Side-chain edits in a nanobody designed against mouse metalloproteinase inhibitor 1

The target is the NTR domain of mouse metalloproteinase inhibitor 1: CSCAPPHPQTAFCNSDLVIRAKFMGSPEINETTLYQRYKIKMTKMLKGFKAVGNAADIRYAYTPVMESLCGYAHKSQNRSEEFLITGRLRNGNLHISACSFLVPWRTLSPAQQRAFSKTYSAGC

The starting nanobody, numbered sequentially along its chain, is: QLQLVESGGGLVQAGGSMRLSCAASRNIINFAIGWHRQAPGKQRELVAKIEDGTPSYADSVKGRFTISRDNTKNTVYLQMNSLKVEDTAVYYCAAFDIDTLEVYWGQGTQVTVSS

Predicted structure:
């Protein structure tokens, strides 16, 4: 997969969902569809309320199994770390890829954290 | 909403050549598109792909296979030369939409290389 990471503002604007969430282990692989899904614990929704409703609980992040099709491979074993996750909705499910803006929340600067929480929405 | 149809597979002798085609139901300019294959008892693997006009190949086929795209016909081709028995597999066309994150697969075409 040869995509470049997008600028954070662009990633926010182009995504259907932007959330903070923790990854809860190894992915579940569907050998028929060749998608896998990571169980996640969403701690905050930053964008997507109109699409899924304000009470929605996003429990999985779906991605292709094959890296050749830009499947996301989660490498951290730390189940307590929050990630900023951006993605698209398909049939009500969160989909992510290796091309998605997806980083540990702690690696964002304070300005970027404030931007994802409130400022970026104005610039779409 | 994207349909992919493979054609061109069949039986060929080792050392021979074959050309596969993948016809798409609509414009594929914004897709990462290419060929995967699955031999009996093995996992499906990448053979060749075109991303943003740039081809890339699995090591096992470099120098023997060529991927190309005709955007006016919404078709991707795989020219396979110097075929080996180990190239025997079902060949699948696959496309990845970078914007929607969707993957589309064709139904596959059998390629059998006899010695």
């Amino acid at each position: 997969c040869s995509c470049a990471p997008p600028h954070p503002q662009t990633a926010f604007c182009n995504s259907d969902l932007v959330i903070r969430a923790k990854f809860m282990g190894s992915p579940e692989i569907n050998e028929t569809t060749l998608y896998q899904r990571y169980k996640i614990k969403m701690t905050k929704m930053l964008k997507g309320f109109k699409a899924v409703g304000n009470a929605a609980d996003i429990r999985y992040a779906y991605t292709p199994v094959m890296e050749s099709l830009c499947g996301y491979a989660h490498k951290s074993q730390n189940r307590s770390e929050e990630f900023l996750i951006t993605g698209r909705l398909r049939n009500g499910n969160l989909h992510i890829s290796a091309c998605s803006f997806l980083v540990p929340w702690r690696t964002l600067s304070p300005a970027q954290q404030r931007a994802f929480s409130k400022t970026y929405s104005a610039g779409c | 909403q994207l349909q992919l149809v493979e054609s061109g597979g069949g039986l060929v002798q080792a050392g021979g050549s074959m050309r596969l085609s993948c016809a798409a139901s609509r414009n594929i300019i914004n897709f990462a598109i290419g060929w995967h294959r699955q031999a009996p008892g093995k996992q499906r693997e990448l053979v060749a792909k075109i991303e943003d006009g740039t081809p890339s190949y699995a090591d096992s086929v470099k120098g023997r296979f060529t991927i190309s795209r005709d955007n006016t016909k919404n078709t991707v081709y795989l020219q396979m030369n110097s075929l080996k028995v180990e190239d025997t597999a079902v060949y699948y066309c696959a496309a990845f939409d970078i914007d929607t994150l969707e993957v589309y697969w064709g139904q596959g075409t059998q390629v059998t290389v006899s010695s």

All structures, and every judgment that an edit strengthens or weakens binding, are computed rather than measured.

For the L101->F + V103->A mutant, the interface is predicted to bind far worse than the starting baseline. In the binder's CDR3, L101 originally rests against target R88, H95, I96 and S97, while V103 meets target Y35, P64 and L69. The mutant has no reliable pose, so its contacts cannot explain the loss, and neither edit can be singled out.

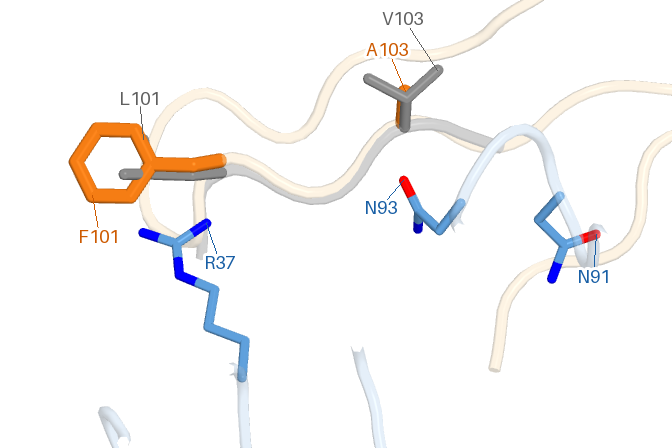
L101->F + V103->A near target R37, N91 and N93, with the old binder overlaid on the new pose, old side chains gray, new ones orange and target residues blue. Only one of the repeated predictions is pictured each time, with dashes for its possible hydrogen bonds; the text goes by what most predictions agree on, which may be fewer bonds.

With E51->S on the binder, predicted affinity falls below the baseline. E51, in CDR2, hydrogen-bonds to both the backbone and the side chain of target S2. Serine may be too short to reach that far, although the mutant's placement is uncertain.

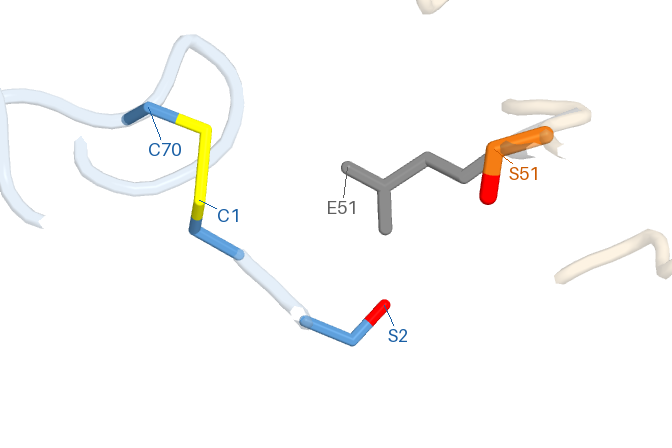
E51->S beside target C1, S2 and C70.

Modelling V103->R suggests much poorer binding to the target. The compact valine sits against the largely nonpolar surface of target Y35, P64 and L69. A long, charged arginine probably fits poorly there, but no dependable bound arrangement emerges to confirm this.

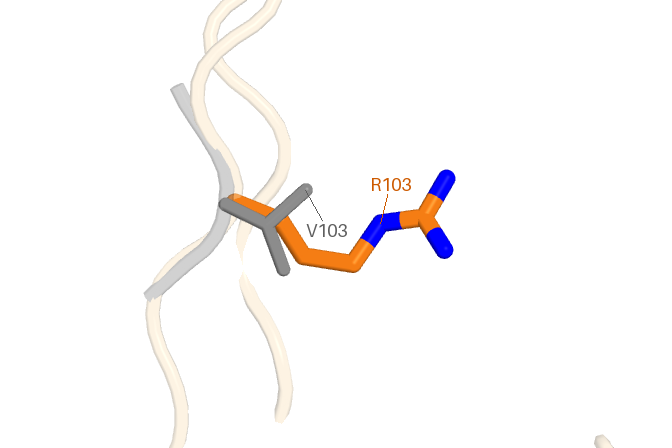
V103->R, with the old binder overlaid on the new pose and no target residue near enough to draw.

For the F96->W mutant, the interface is expected to bind far worse. F96, in CDR3, lays its ring against target L69 and C70. The mutant cannot be placed with confidence, and one possible reason is that the larger indole ring exceeds the available space.

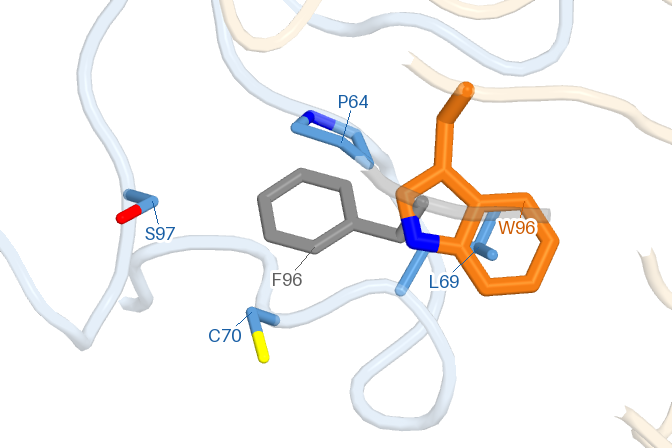
F96->W among target P64, L69, C70 and S97.

With K49->L + E51->T in CDR2, computed affinity decreases. K49 only grazes target C1 and S68, whereas E51 supplies the hydrogen bonds to target S2. The new pose is unreliable. The loss resembles the earlier shortening of E51, though replacing the lysine may also contribute.

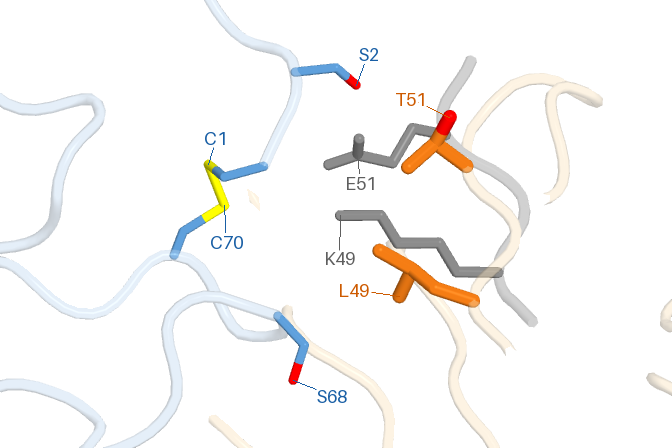
K49->L + E51->T near target C1, S2, S68 and C70.

Evaluating F96->I predicts much weaker binding. Isoleucine is still hydrophobic, but it replaces the flat ring against target L69 and C70 with a branched chain, and no trustworthy pose results. Together with the tryptophan mutant, this suggests that shape matters here as well as nonpolar character.

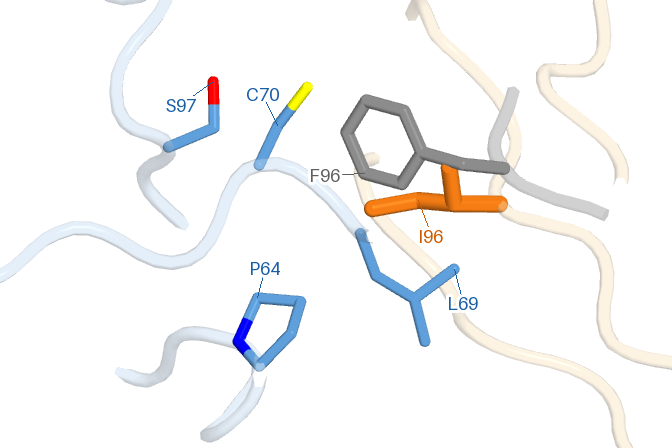
F96->I among target P64, L69, C70 and S97.

For the L101->Y mutant, the interface is predicted to bind better, and the edit enters the baseline. Tyrosine keeps the packing against target R88, H95, I96 and S97, although the backbone hydrogen bond from this position to target R90 disappears. Binder F96 also gains contact with target S97. A broad ring with a polar tip may suit this partly polar surface better than leucine does.

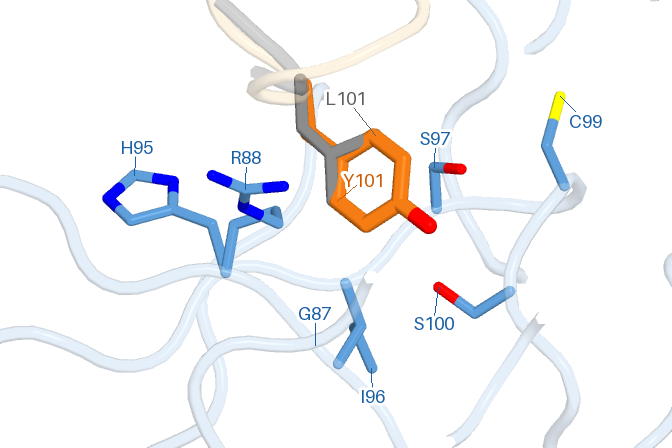
L101->Y against target G87, R88, H95, I96, S97, C99 and S100.

With I98->K + D99->R in CDR3, predicted affinity rises far above the baseline, and both edits are carried forward. I98 has no persistent target contact, while K98 hydrogen-bonds to the backbone of target S2. Binder E51 trades its bond to the S2 side chain for packing. R99 retains the backbone hydrogen bond that D99 makes to target R88, an interaction that needs no particular side chain. The lysine's new bond is a plausible source of the gain, but the two edits are not separated, and both make the loop more positive.

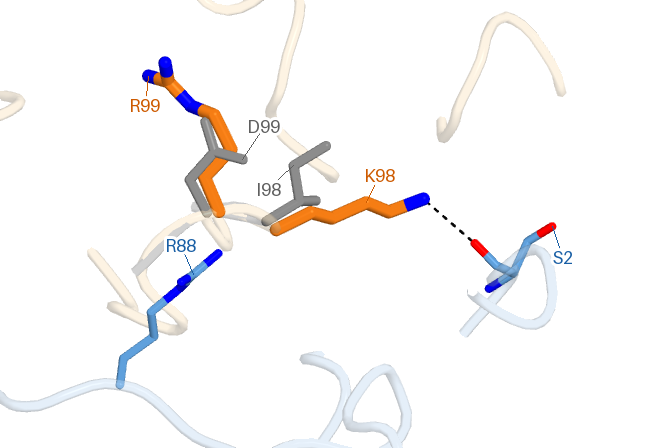
I98->K + D99->R with target S2 and R88.

Modelling F96->S suggests poorer binding. Serine hydrogen-bonds to the backbone of target L69 and still touches that residue, but gives up the ring's contacts with target C70 and S97. Elsewhere, binder Y101 gains contact with target S100, and binder V103 stops packing against target Y35. The added bond apparently does not repay the lost nonpolar surface.

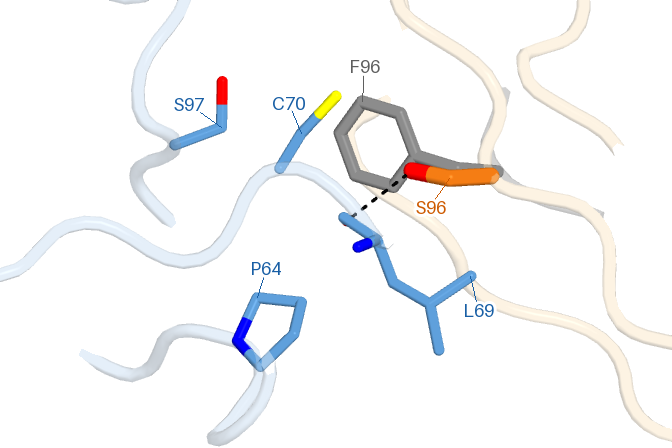
F96->S among target P64, L69, C70 and S97.

For the V103->A mutant, the interface is computed to bind slightly better, making this the new baseline. Alanine preserves the backbone hydrogen bond to target Y35 while shedding valine's packing against target Y35, P64 and L69. These contacts do not explain the gain, but they suggest that the packing is dispensable. The same edit fared badly alongside L101->F, which points to the phenylalanine or the different surrounding sequence in that mutant.

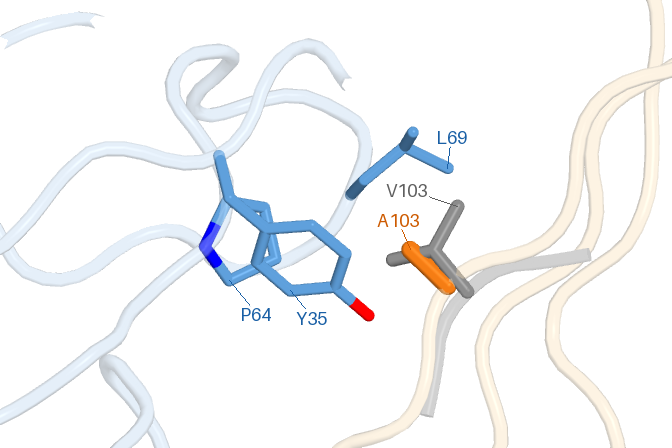
V103->A beside target Y35, P64 and L69.

With K98->M on the binder, expected affinity dips slightly below the baseline. Methionine keeps lysine's contact with target C99 and adds target C3, but cannot donate the hydrogen bond to the backbone of target S2. Among other shifts, binder E51 regains its bond to the S2 side chain and binder Y101 loses contact with target G87. The new contacts may partly compensate, and the small loss suggests that the lysine's bond alone may not account for the large gain from I98->K + D99->R.

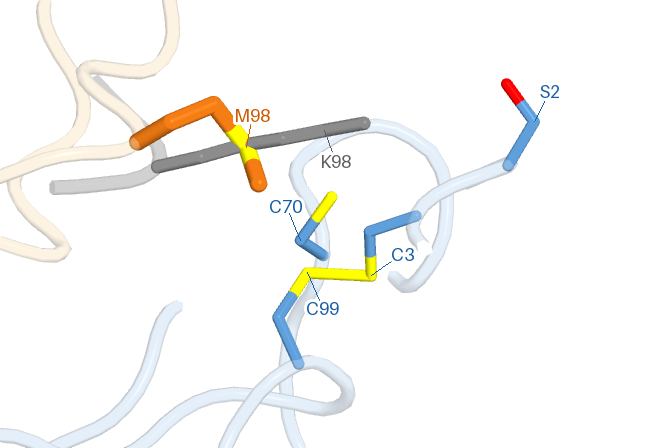
K98->M near target S2, C3, C70 and C99.

Evaluating F96->H + A103->V predicts weaker binding. Histidine stays against target L69 and C70 and bonds to the L69 backbone, but lacks phenylalanine's contact with target P64. The restored valine touches target L69, while its backbone bond to target Y35 is absent. Binder H36 and A94 lose contact with target L69, and binder E102 stops packing against target R90, although the backbones of binder T100 and Y101 gain bonds to that arginine. Either edit could contribute, since separate mutants favor both F96 and A103.

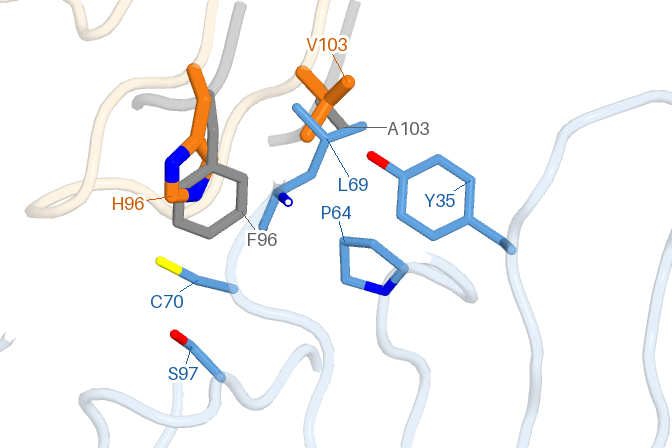
F96->H + A103->V with target Y35, P64, L69, C70 and S97.

For the E51->H + Y101->T mutant, the interface is predicted to bind far worse. In the baseline, Y101 covers target G87, R88, H95, I96, S97 and S100 and hydrogen-bonds to S100, whereas the small threonine only skims this region. Histidine likewise just brushes target S2, without glutamate's bond to its backbone. Two separate patches lose contacts together, so the cost cannot be divided between them.

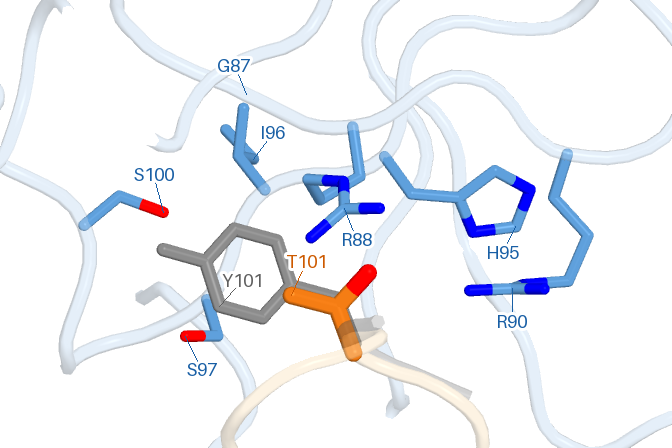
Y101->T against target G87, R88, R90, H95, I96, S97 and S100.

With E102->D in CDR3, computed affinity decreases relative to the baseline. Both acids lie against target R90 and form a salt bridge with it, so the direct contacts do not explain the difference. Binder T100 gains a backbone bond to target R90, while framework H36 loses contact with target L69. The shorter acid may maintain its bridge at the price of a small shift in the binder.

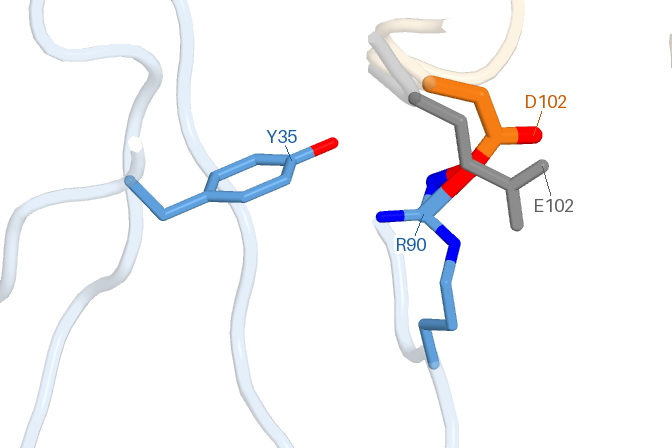
E102->D beside target Y35 and R90.

Modelling A32->V suggests better binding to the target, and the edit is kept. A32, in CDR1, makes no lasting target contact, and valine reaches target S68 and C70 only marginally. The extra methyl groups may fill a gap or steady the neighboring loops, but such light contact does not establish a cause.

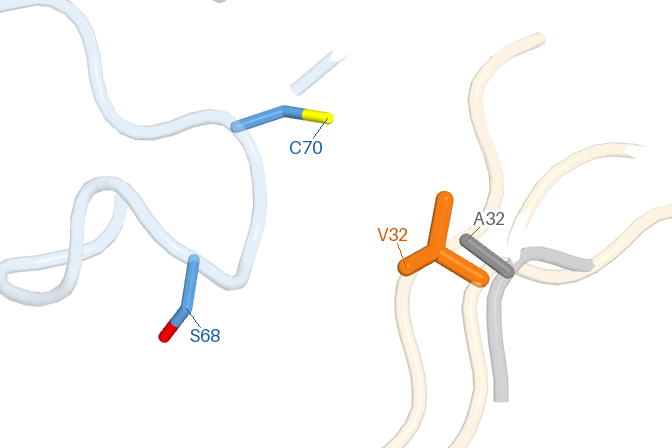
A32->V near target S68 and C70.

The best design carries A32->V + I98->K + D99->R + L101->Y + V103->A. Its modelled interface is confident, and it is predicted to bind far better than the starting nanobody. Its sequence is: QLQLVESGGGLVQAGGSMRLSCAASRNIINFVIGWHRQAPGKQRELVAKIEDGTPSYADSVKGRFTISRDNTKNTVYLQMNSLKVEDTAVYYCAAFDKRTYEAYWGQGTQVTVSS

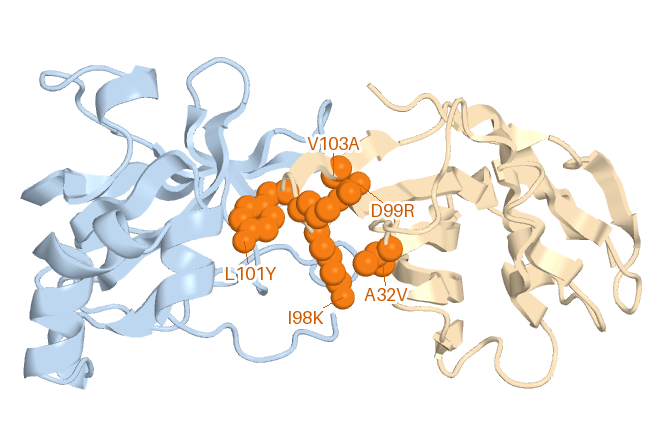
The whole final complex, with the target pale blue, the binder pale orange and the side chains that differ from the start as orange spheres.

The predictions favor an interface built around two aromatic residues in CDR3. Phenylalanine at binder position 96 fits against target P64, L69, C70 and S97, and mutants with larger, branched or polar replacements all fare worse. Tyrosine at 101 spreads across target G87, R88, H95 to S97 and S100. Around these, the preferred polar residues are glutamate at 51 and lysine at 98, both bonding to the backbone of target S2, and glutamate at 102, pairing with target R90. Arginine at 99 is favored in combination with that lysine and bonds to target R88 through its backbone.

Binder position 103 does best with a small side chain and an intact backbone bond to target Y35, and position 32 prefers valine to alanine. The framework residues H36, R44, L46 and W105 together cover target L34, M66, S68 and L69, although no edit tests their importance. The predictions argue against shortening either glutamate, placing arginine at 103, or exchanging the ring's packing at 96 for a hydrogen bond.